The starting design is a nanobody (VHH) modelled against the anti-sigma factor antagonist of Salinispora arenicola.

Target: MGKRGDRFYIEVSERGRVVDVRATGEVDIATVGALRSVLWAAPADSVLRLDLTGVRVLSAAGVRALVAAHLRLRAGGGELVLVRPGPTVARVLRATGLHRVVRVVTDAPDPIADRALIAA

Starting design: QVQLQESGGGLVQPGGSLRLSCAASGLTSSRYVMGWFRQAPGKEREFVAMIRSSGGSTDYADSVKGRFTISRDNGKNTVYLQMDSLKPEDTAVYYCAAFVLRSGGRLSPSGYYSWGQGTQVTVSS

In silico complex, binder last:
């Protein structure tokens, strides 16, 4: 039944100027609008930590969205941090050189827990 | 419960111009983007343009850069899409969309956006 939306999910947690986003699924031309929207909704002075553990595909459109977000956040005094890319995504980051300009971490705690279900 | 109302669609000759408007209500956060998507018959809905709530940062699909301009009214939650140099390929239903950044559980794309009902743009000689 999958509409394109079911191929890509986000989960967001904010504390102060830190915005944690967990992305799950495939980032391609049909789904990248959602990723762009999340990245651009955060204030430019945010530390935006994008957890890539669940991302199976990162297309060229996705890489361009990450570059644009990096530049916007840096200009505003914030930062984009990429967290736990899997092997396929890590290869894309290396091939594009993005890992050299955007901070990549592999052992950060998972601040977005299922306990968000209790907030209802 | 964001509600969006589009207006401004219509029939126009190639090379012509249209201006779409989208008025939003229920936006209580300063952390949102509004924008436009379009869907032609038989095609997937695609991103056109978006604008951030403050600071005015904009982003555009490659197919419309240089021809379309998104803007907002500072005193109201109203977003405009000025469409110039229109081509038959721009024929579609245009949807206003809003995304509000908020903490919460898992969201799919159908839950990220509030959508308007759409307005038809037809570019035909």
């Amino acid at each position: 039944m999958g509409k394109r939306g079911d191929r890509f999910y986000i989960e967001v947690s904010e504390r102060g100027r830190v915005v944690d986003v967990r992305a799950t699924g495939e980032v391609d031309i049909a789904t990248v609008g959602a990723l762009r929207s999340v990245l651009w909704a955060a204030p430019a002075d945010s530390v935006l930590r994008l957890d890539l553990t669940g991302v199976r595909v990162l297309s060229a459109a996705g890489v361009r969205a990450l570059v644009a977000a990096h530049l916007r956040l840096r200009a505003g005094g914030g930062e984009l941090v990429l967290v736990r890319p899997g092997p396929t995504v890590a290869r894309v980051l290396r091939a594009t050189g993005l890992h050299r300009v955007v901070r990549v971490v592999t052992d950060a705690p998972d601040p977005i827990a299922d306990r968000a279900l209790i907030a209802a | 419960q964001v509600q969006l109302q589009e207006s401004g669609g219509g029939l126009v000759q190639p090379g012509g111009s249209l201006r779409l408007s989208c008025a939003a209500s229920g936006l209580t956060s300063s952390r949102y983007v509004m924008g436009w998507f379009r869907q032609a018959p038989g095609k997937e809905r695609e991103f056109v343009a978006m604008i951030r709530s403050s600071g005015g940062s904009t982003d555009y699909a490659d197919s419309v850069k240089g021809r379309f301009t998104i803007s907002r009214d500072n005193g109201k939650n109203t977003v405009y899409l000025q469409m110039d140099s229109l081509k038959p390929e721009d024929t579609a239903v245009y949807y206003c969309a809003a995304f509000v950044l908020r903490s919460g559980g898992r969201l799919s794309p159908s839950g990220y956006y509030s959508w308007g009902q759409g307005t038809q743009v037809t570019v035909s000689s």

Residues are numbered sequentially along each chain, not by an antibody scheme. Nothing here has been tested at the bench: structures and effects on binding are all computed.

The binder's CDR3 lies along the target strand from Phe8 to Glu14, making backbone hydrogen bonds, and reaches the helix carrying Ser37, Trp40 and Ala41. CDR1 and CDR2 also meet that helix. Each variant is built on the working design, the best so far, and compared with it.

What does L101R do in CDR3?

Result: The variant comes out far behind in the prediction. The binder's Leu101 rests on the target's Val12 and Ala41, and with arginine there the complex cannot be modelled reliably. A charged side chain probably suits this nonpolar patch poorly.

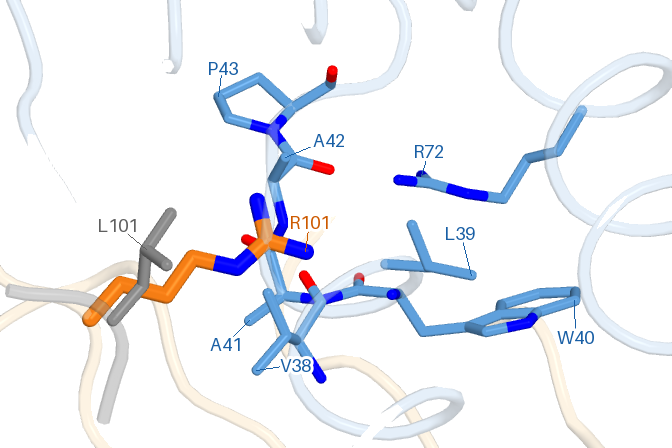
L101R laid onto the earlier design's pose near the target's Ala41 and Ala42, with the old side chain gray, the new one orange and target residues blue. Throughout, dashed lines are the polar contacts of just the one model drawn; the discussion ignores those that don't recur across predictions.

How does F99V fare, also in CDR3?

Result: It falls far behind, with no dependable pose. The binder's Phe99 spans strand and helix, touching the target's Ile10, Ser37, Val38 and Ala41. Valine is hydrophobic too, but is likely too short to fill that space.

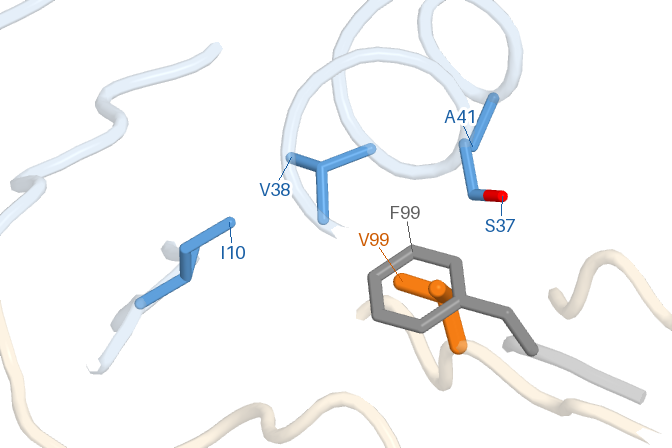
F99V with the target's Ile10, Ser37, Val38 and Ala41.

What happens with S57I in CDR2?

Result: The prediction puts it behind. The binder's Ser57 only grazes the target's Trp40 and Arg72, whereas isoleucine packs against Trp40. Elsewhere, the binder's Pro109 loses contact with the target's Gly5. These small changes do not clearly explain the setback.

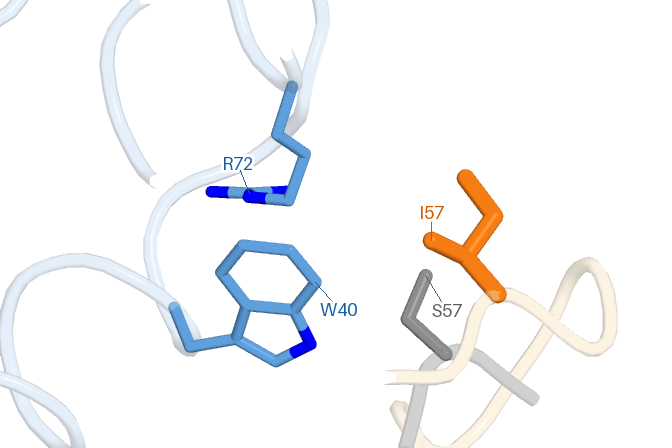
S57I beside the target's Trp40 and Arg72.

What about R52M in CDR2, together with R102W and G105H in CDR3?

Result: This variant comes out behind. The binder's Arg52 hydrogen-bonds to the backbone of the target's Trp40, Ala41 and Ala42, while methionine can only pack against Trp40 and Ala41. Binder positions 102 and 105 hardly reach the target before or after. The binder's Val33 and Phe99 also lose the target's Ala41, and Pro109 loses its Gly5 contact. Poorer contact with the helix may be the cost, but no single mutation can be blamed.

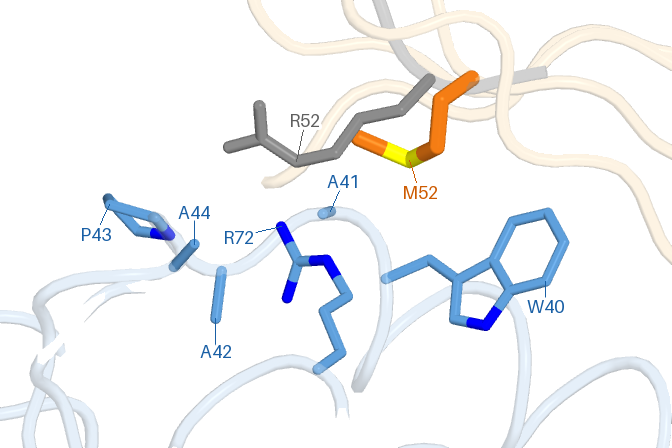
R52M near the target's Trp40, Ala41, Ala42 and Arg72.

How do R31K in CDR1 and L101I and R106Y in CDR3 work together?

Result: They leave the variant far behind, its placement uncertain. In the working design, Arg31 forms a salt bridge with the target's Glu14, Leu101 covers the target's Val12 and Ala41, and Arg106 lies against the target's Tyr9 and Glu11. Lysine keeps the charge but shortens the reach, isoleucine branches closer to the backbone, and tyrosine removes a positive charge near Glu11. Any of these could matter.

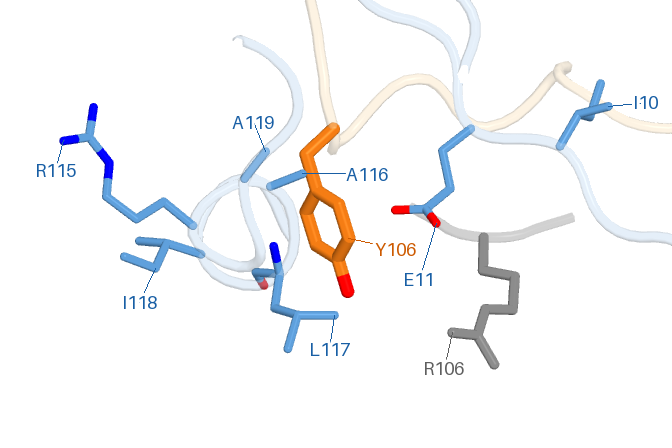
R106Y laid onto the earlier design's pose, with target residues including Ile10 and Glu11.

What does F99P do?

Result: It lands far behind in the prediction, and no convincing pose emerges. Proline cannot match the reach of the binder's Phe99 toward the target's Ile10 and Val38. It also restricts the backbone and removes an amide hydrogen, which may disturb the base of CDR3.

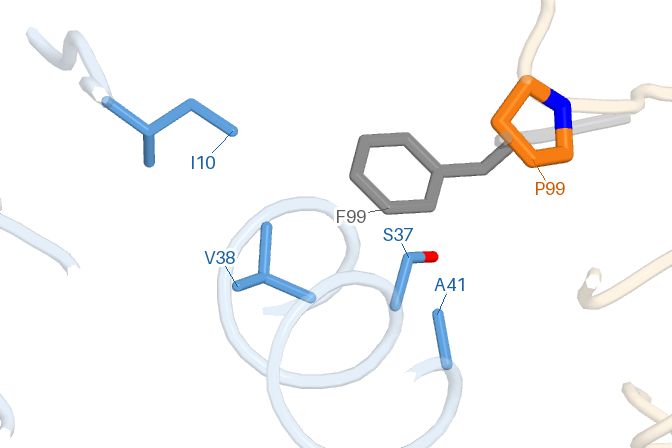
F99P laid onto the earlier design's pose, with the target's Ile10, Ser37, Val38 and Ala41.

How does R31Y fare on its own?

Result: The variant finishes far behind, without a trustworthy pose. The binder's Arg31 pairs with the target's Glu14 and leans on its Pro43. Tyrosine could pack against a proline but cannot form the salt bridge, suggesting that the charge pair matters.

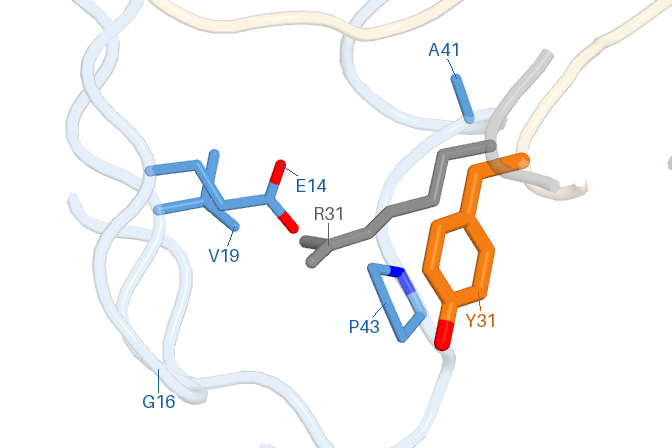
R31Y near the target's Glu14 and Pro43.

What follows from S108K in CDR3?

Result: It comes out about level, and the working design stays as it is. Serine and lysine at binder position 108 both rest against the target's Tyr9, so the extra length and charge seem to add little.

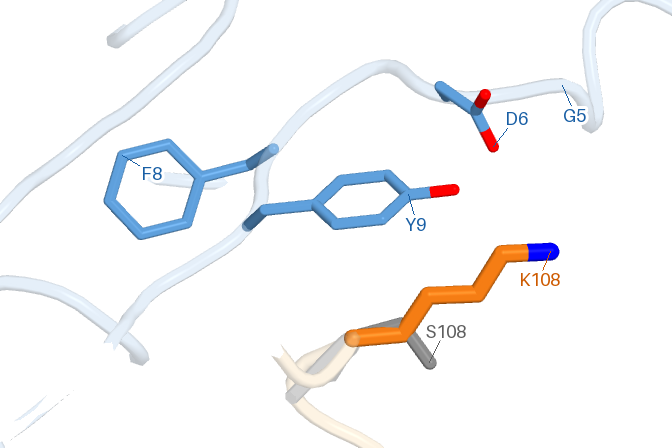
S108K with the target's Asp6, Phe8 and Tyr9.

What about S54V in CDR2 with S110G and Y113A in CDR3?

Result: The combination falls behind, and its position on the target is in doubt. Neither binder serine has a steady target contact beforehand. The binder's Tyr113, however, packs on the helix and hydrogen-bonds to the target's Ser37 and the backbone of Gly33 and Ala34. Losing its ring and hydroxyl is a plausible cause, though that mutation is not tested alone.

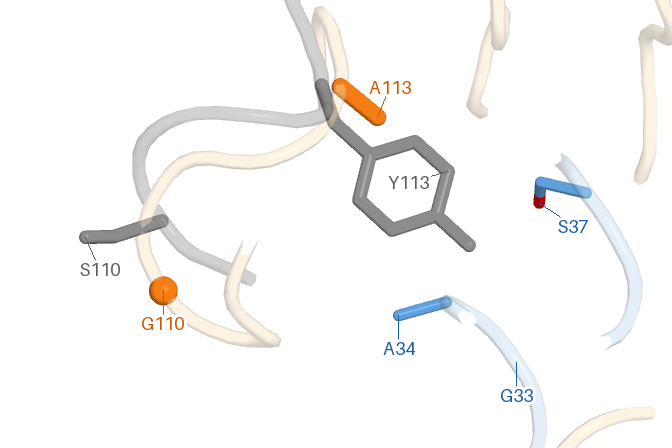
Y113A and S110G, with the target's Gly33, Ala34 and Ser37.

How do L101I, G104E and R106K play out in CDR3?

Result: The prediction places them far behind and settles on no reliable pose. The binder's Gly104 makes a backbone hydrogen bond with the target's Val12, and glutamate may not tolerate the same loop shape. The other mutations alter side chains lying on the target's Val12 and Ala41 (Leu101) and Tyr9 and Glu11 (Arg106). Their effects cannot be separated.

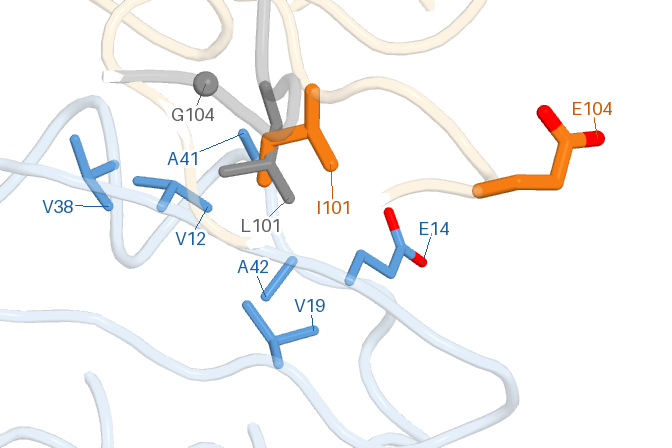
L101I and G104E near the target's Val12, Glu14 and Ala41.

What happens when M50W in CDR2 joins R102I and Y112I in CDR3?

Result: This variant trails far behind and cannot be placed with confidence. The binder's Met50 fits against the target's Arg36, Ser37 and Trp40, where a rigid tryptophan might crowd the helix. The binder's Tyr112 covers the target's Phe8, Tyr9, Ile10 and Ala34, while Arg102 only brushes the target's Val12. Which change does the damage is unresolved.

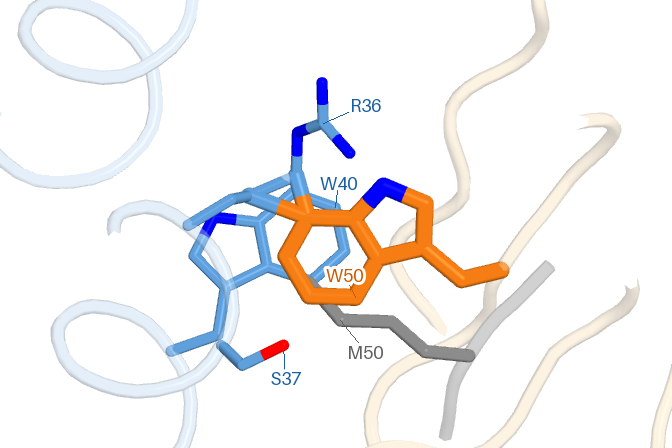
M50W against the target's Arg36, Ser37 and Trp40.

What does T58D do in CDR2?

Result: It comes out ahead in the prediction and becomes the working design. Threonine and aspartate at binder position 58 both merely skim the target's Trp40, and the binder's Pro109 loses the target's Gly5. The contacts do not account for the gain.

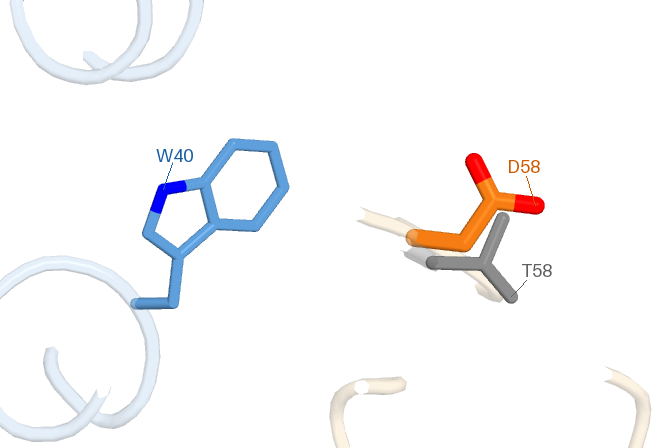
T58D near the target's Trp40.

How does R52S in CDR2 fare with F99Y and Y112K in CDR3?

Result: The variant moves ahead, and all three mutations are carried forward. Serine at binder position 52 gives up arginine's hydrogen bonds to the target backbone, but also removes a positive charge close to the target's Arg72. The binder's Tyr99 keeps a ring on the target's Ser37, Val38 and Ala41, though it no longer touches Ile10. The binder's Lys112 has no steady contact, abandoning tyrosine's hold on the target's Phe8, Tyr9 and Ala34.

Meanwhile, the binder's Asp59 gains packing on the target's Arg36, and Pro109 on the target's Thr31. Less repulsion and a slightly different seating may help, but the credit belongs to the set.

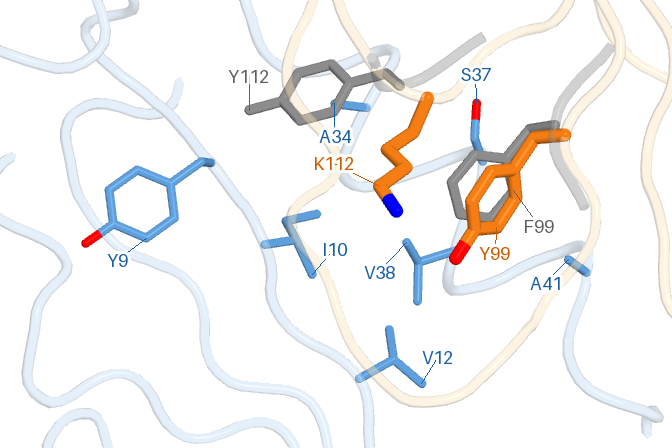
F99Y and Y112K, with target residues including Tyr9, Ala34, Ser37, Val38 and Ala41.

What is the effect of Y99L?

Result: It drops far behind, so tyrosine stays. Leucine at binder position 99 still touches the target's Ser37 and Val38 but loses Ala41. New hydrogen bonds from the binder's Ser52 to the target's Trp40 backbone and Arg72 do not compensate. Taken with valine and proline, this suggests that the site needs the size and flat face of an aromatic ring.

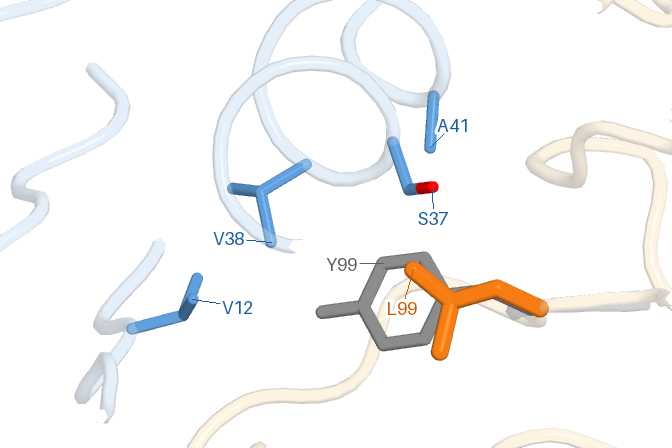
Y99L with the target's Val12, Ser37, Val38 and Ala41.

How does S103N fare in CDR3?

Result: The prediction puts it ahead, and it joins the working design. Asparagine at binder position 103 keeps serine's hydrogen bond to the backbone of the target's Glu14 and also packs against that residue. A slightly larger polar side chain appears to add contact while preserving the bond.

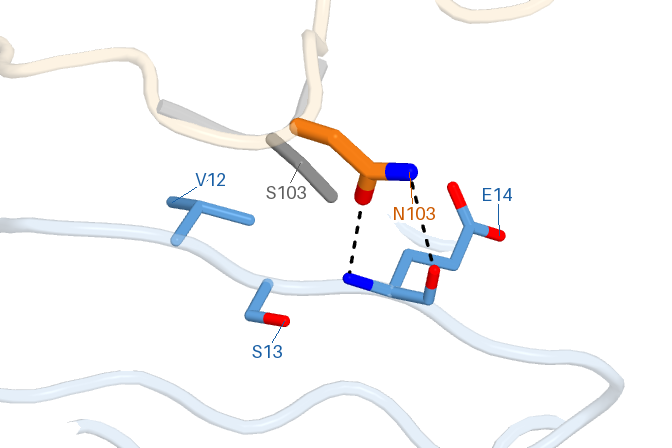
S103N beside the target's Val12, Ser13 and Glu14.

What does L101F do?

Result: It comes out ahead and is kept. In the working design, Leu101 touches the target's Val12, Ala41 and Ala42. Phenylalanine retains Val12 and trades the alanines for Glu14, while the binder's Arg31 gains a hydrogen bond to the target's Ala41 backbone. The broad, uncharged ring probably lies well along the strand, offering a nonpolar face that arginine lacks.

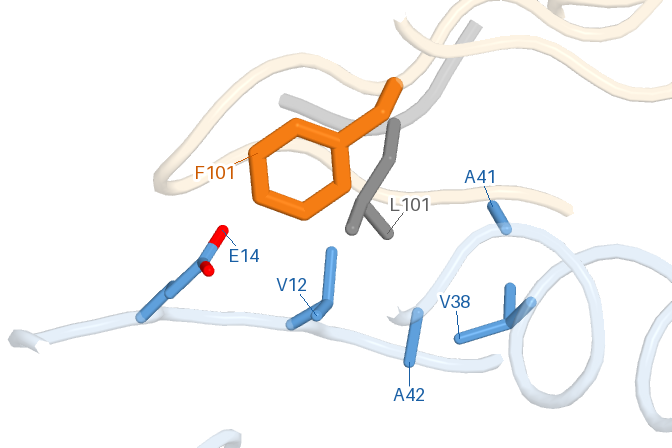
L101F with the target's Val12, Glu14, Ala41 and Ala42.

The best design overall carries R52S, T58D, F99Y, L101F, S103N and Y112K. It comes out far ahead of the start in the prediction, with a confidently modelled interface.

Final design: QVQLQESGGGLVQPGGSLRLSCAASGLTSSRYVMGWFRQAPGKEREFVAMISSSGGSDDYADSVKGRFTISRDNGKNTVYLQMDSLKPEDTAVYYCAAYVFRNGGRLSPSGKYSWGQGTQVTVSS

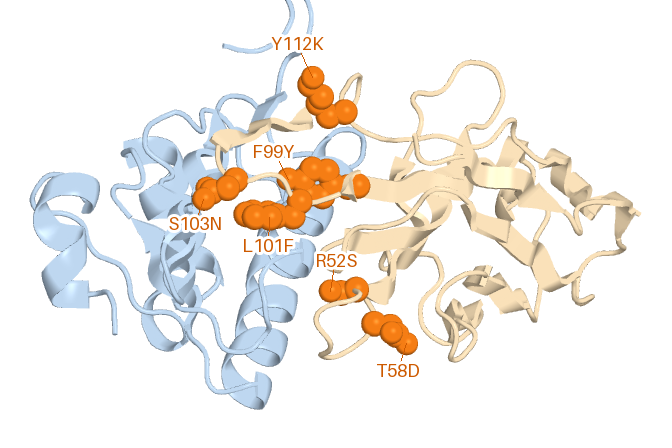
The whole final complex, with the target pale blue, the binder pale orange and the side chains that differ from the start as orange spheres.

For this target, the predictions favor a binder that holds the strand and the neighboring helix together. They prefer an aromatic ring at binder position 99, against the target's Ser37, Val38 and Ala41, and a large nonpolar side chain at 101, over the target's Val12. At the target's Glu14, they favor the binder's Arg31 for its salt bridge and Asn103 for its hydrogen bond and packing.

Other contacts persist from start to finish, though they are not tested singly. The binder's Gly104 and Leu107 bond to the strand's backbone, Val33, Met50 and Tyr113 lie on the helix, and Asp59 pairs with the target's Arg36. Asp58 is favored for reasons that remain unclear, and Ser52 and Lys112 only as part of a set.

The predictions argue against small or aliphatic residues at binder position 99, arginine at 101, tyrosine at 31 and isoleucine at 57. Added contacts alone do not make a design better.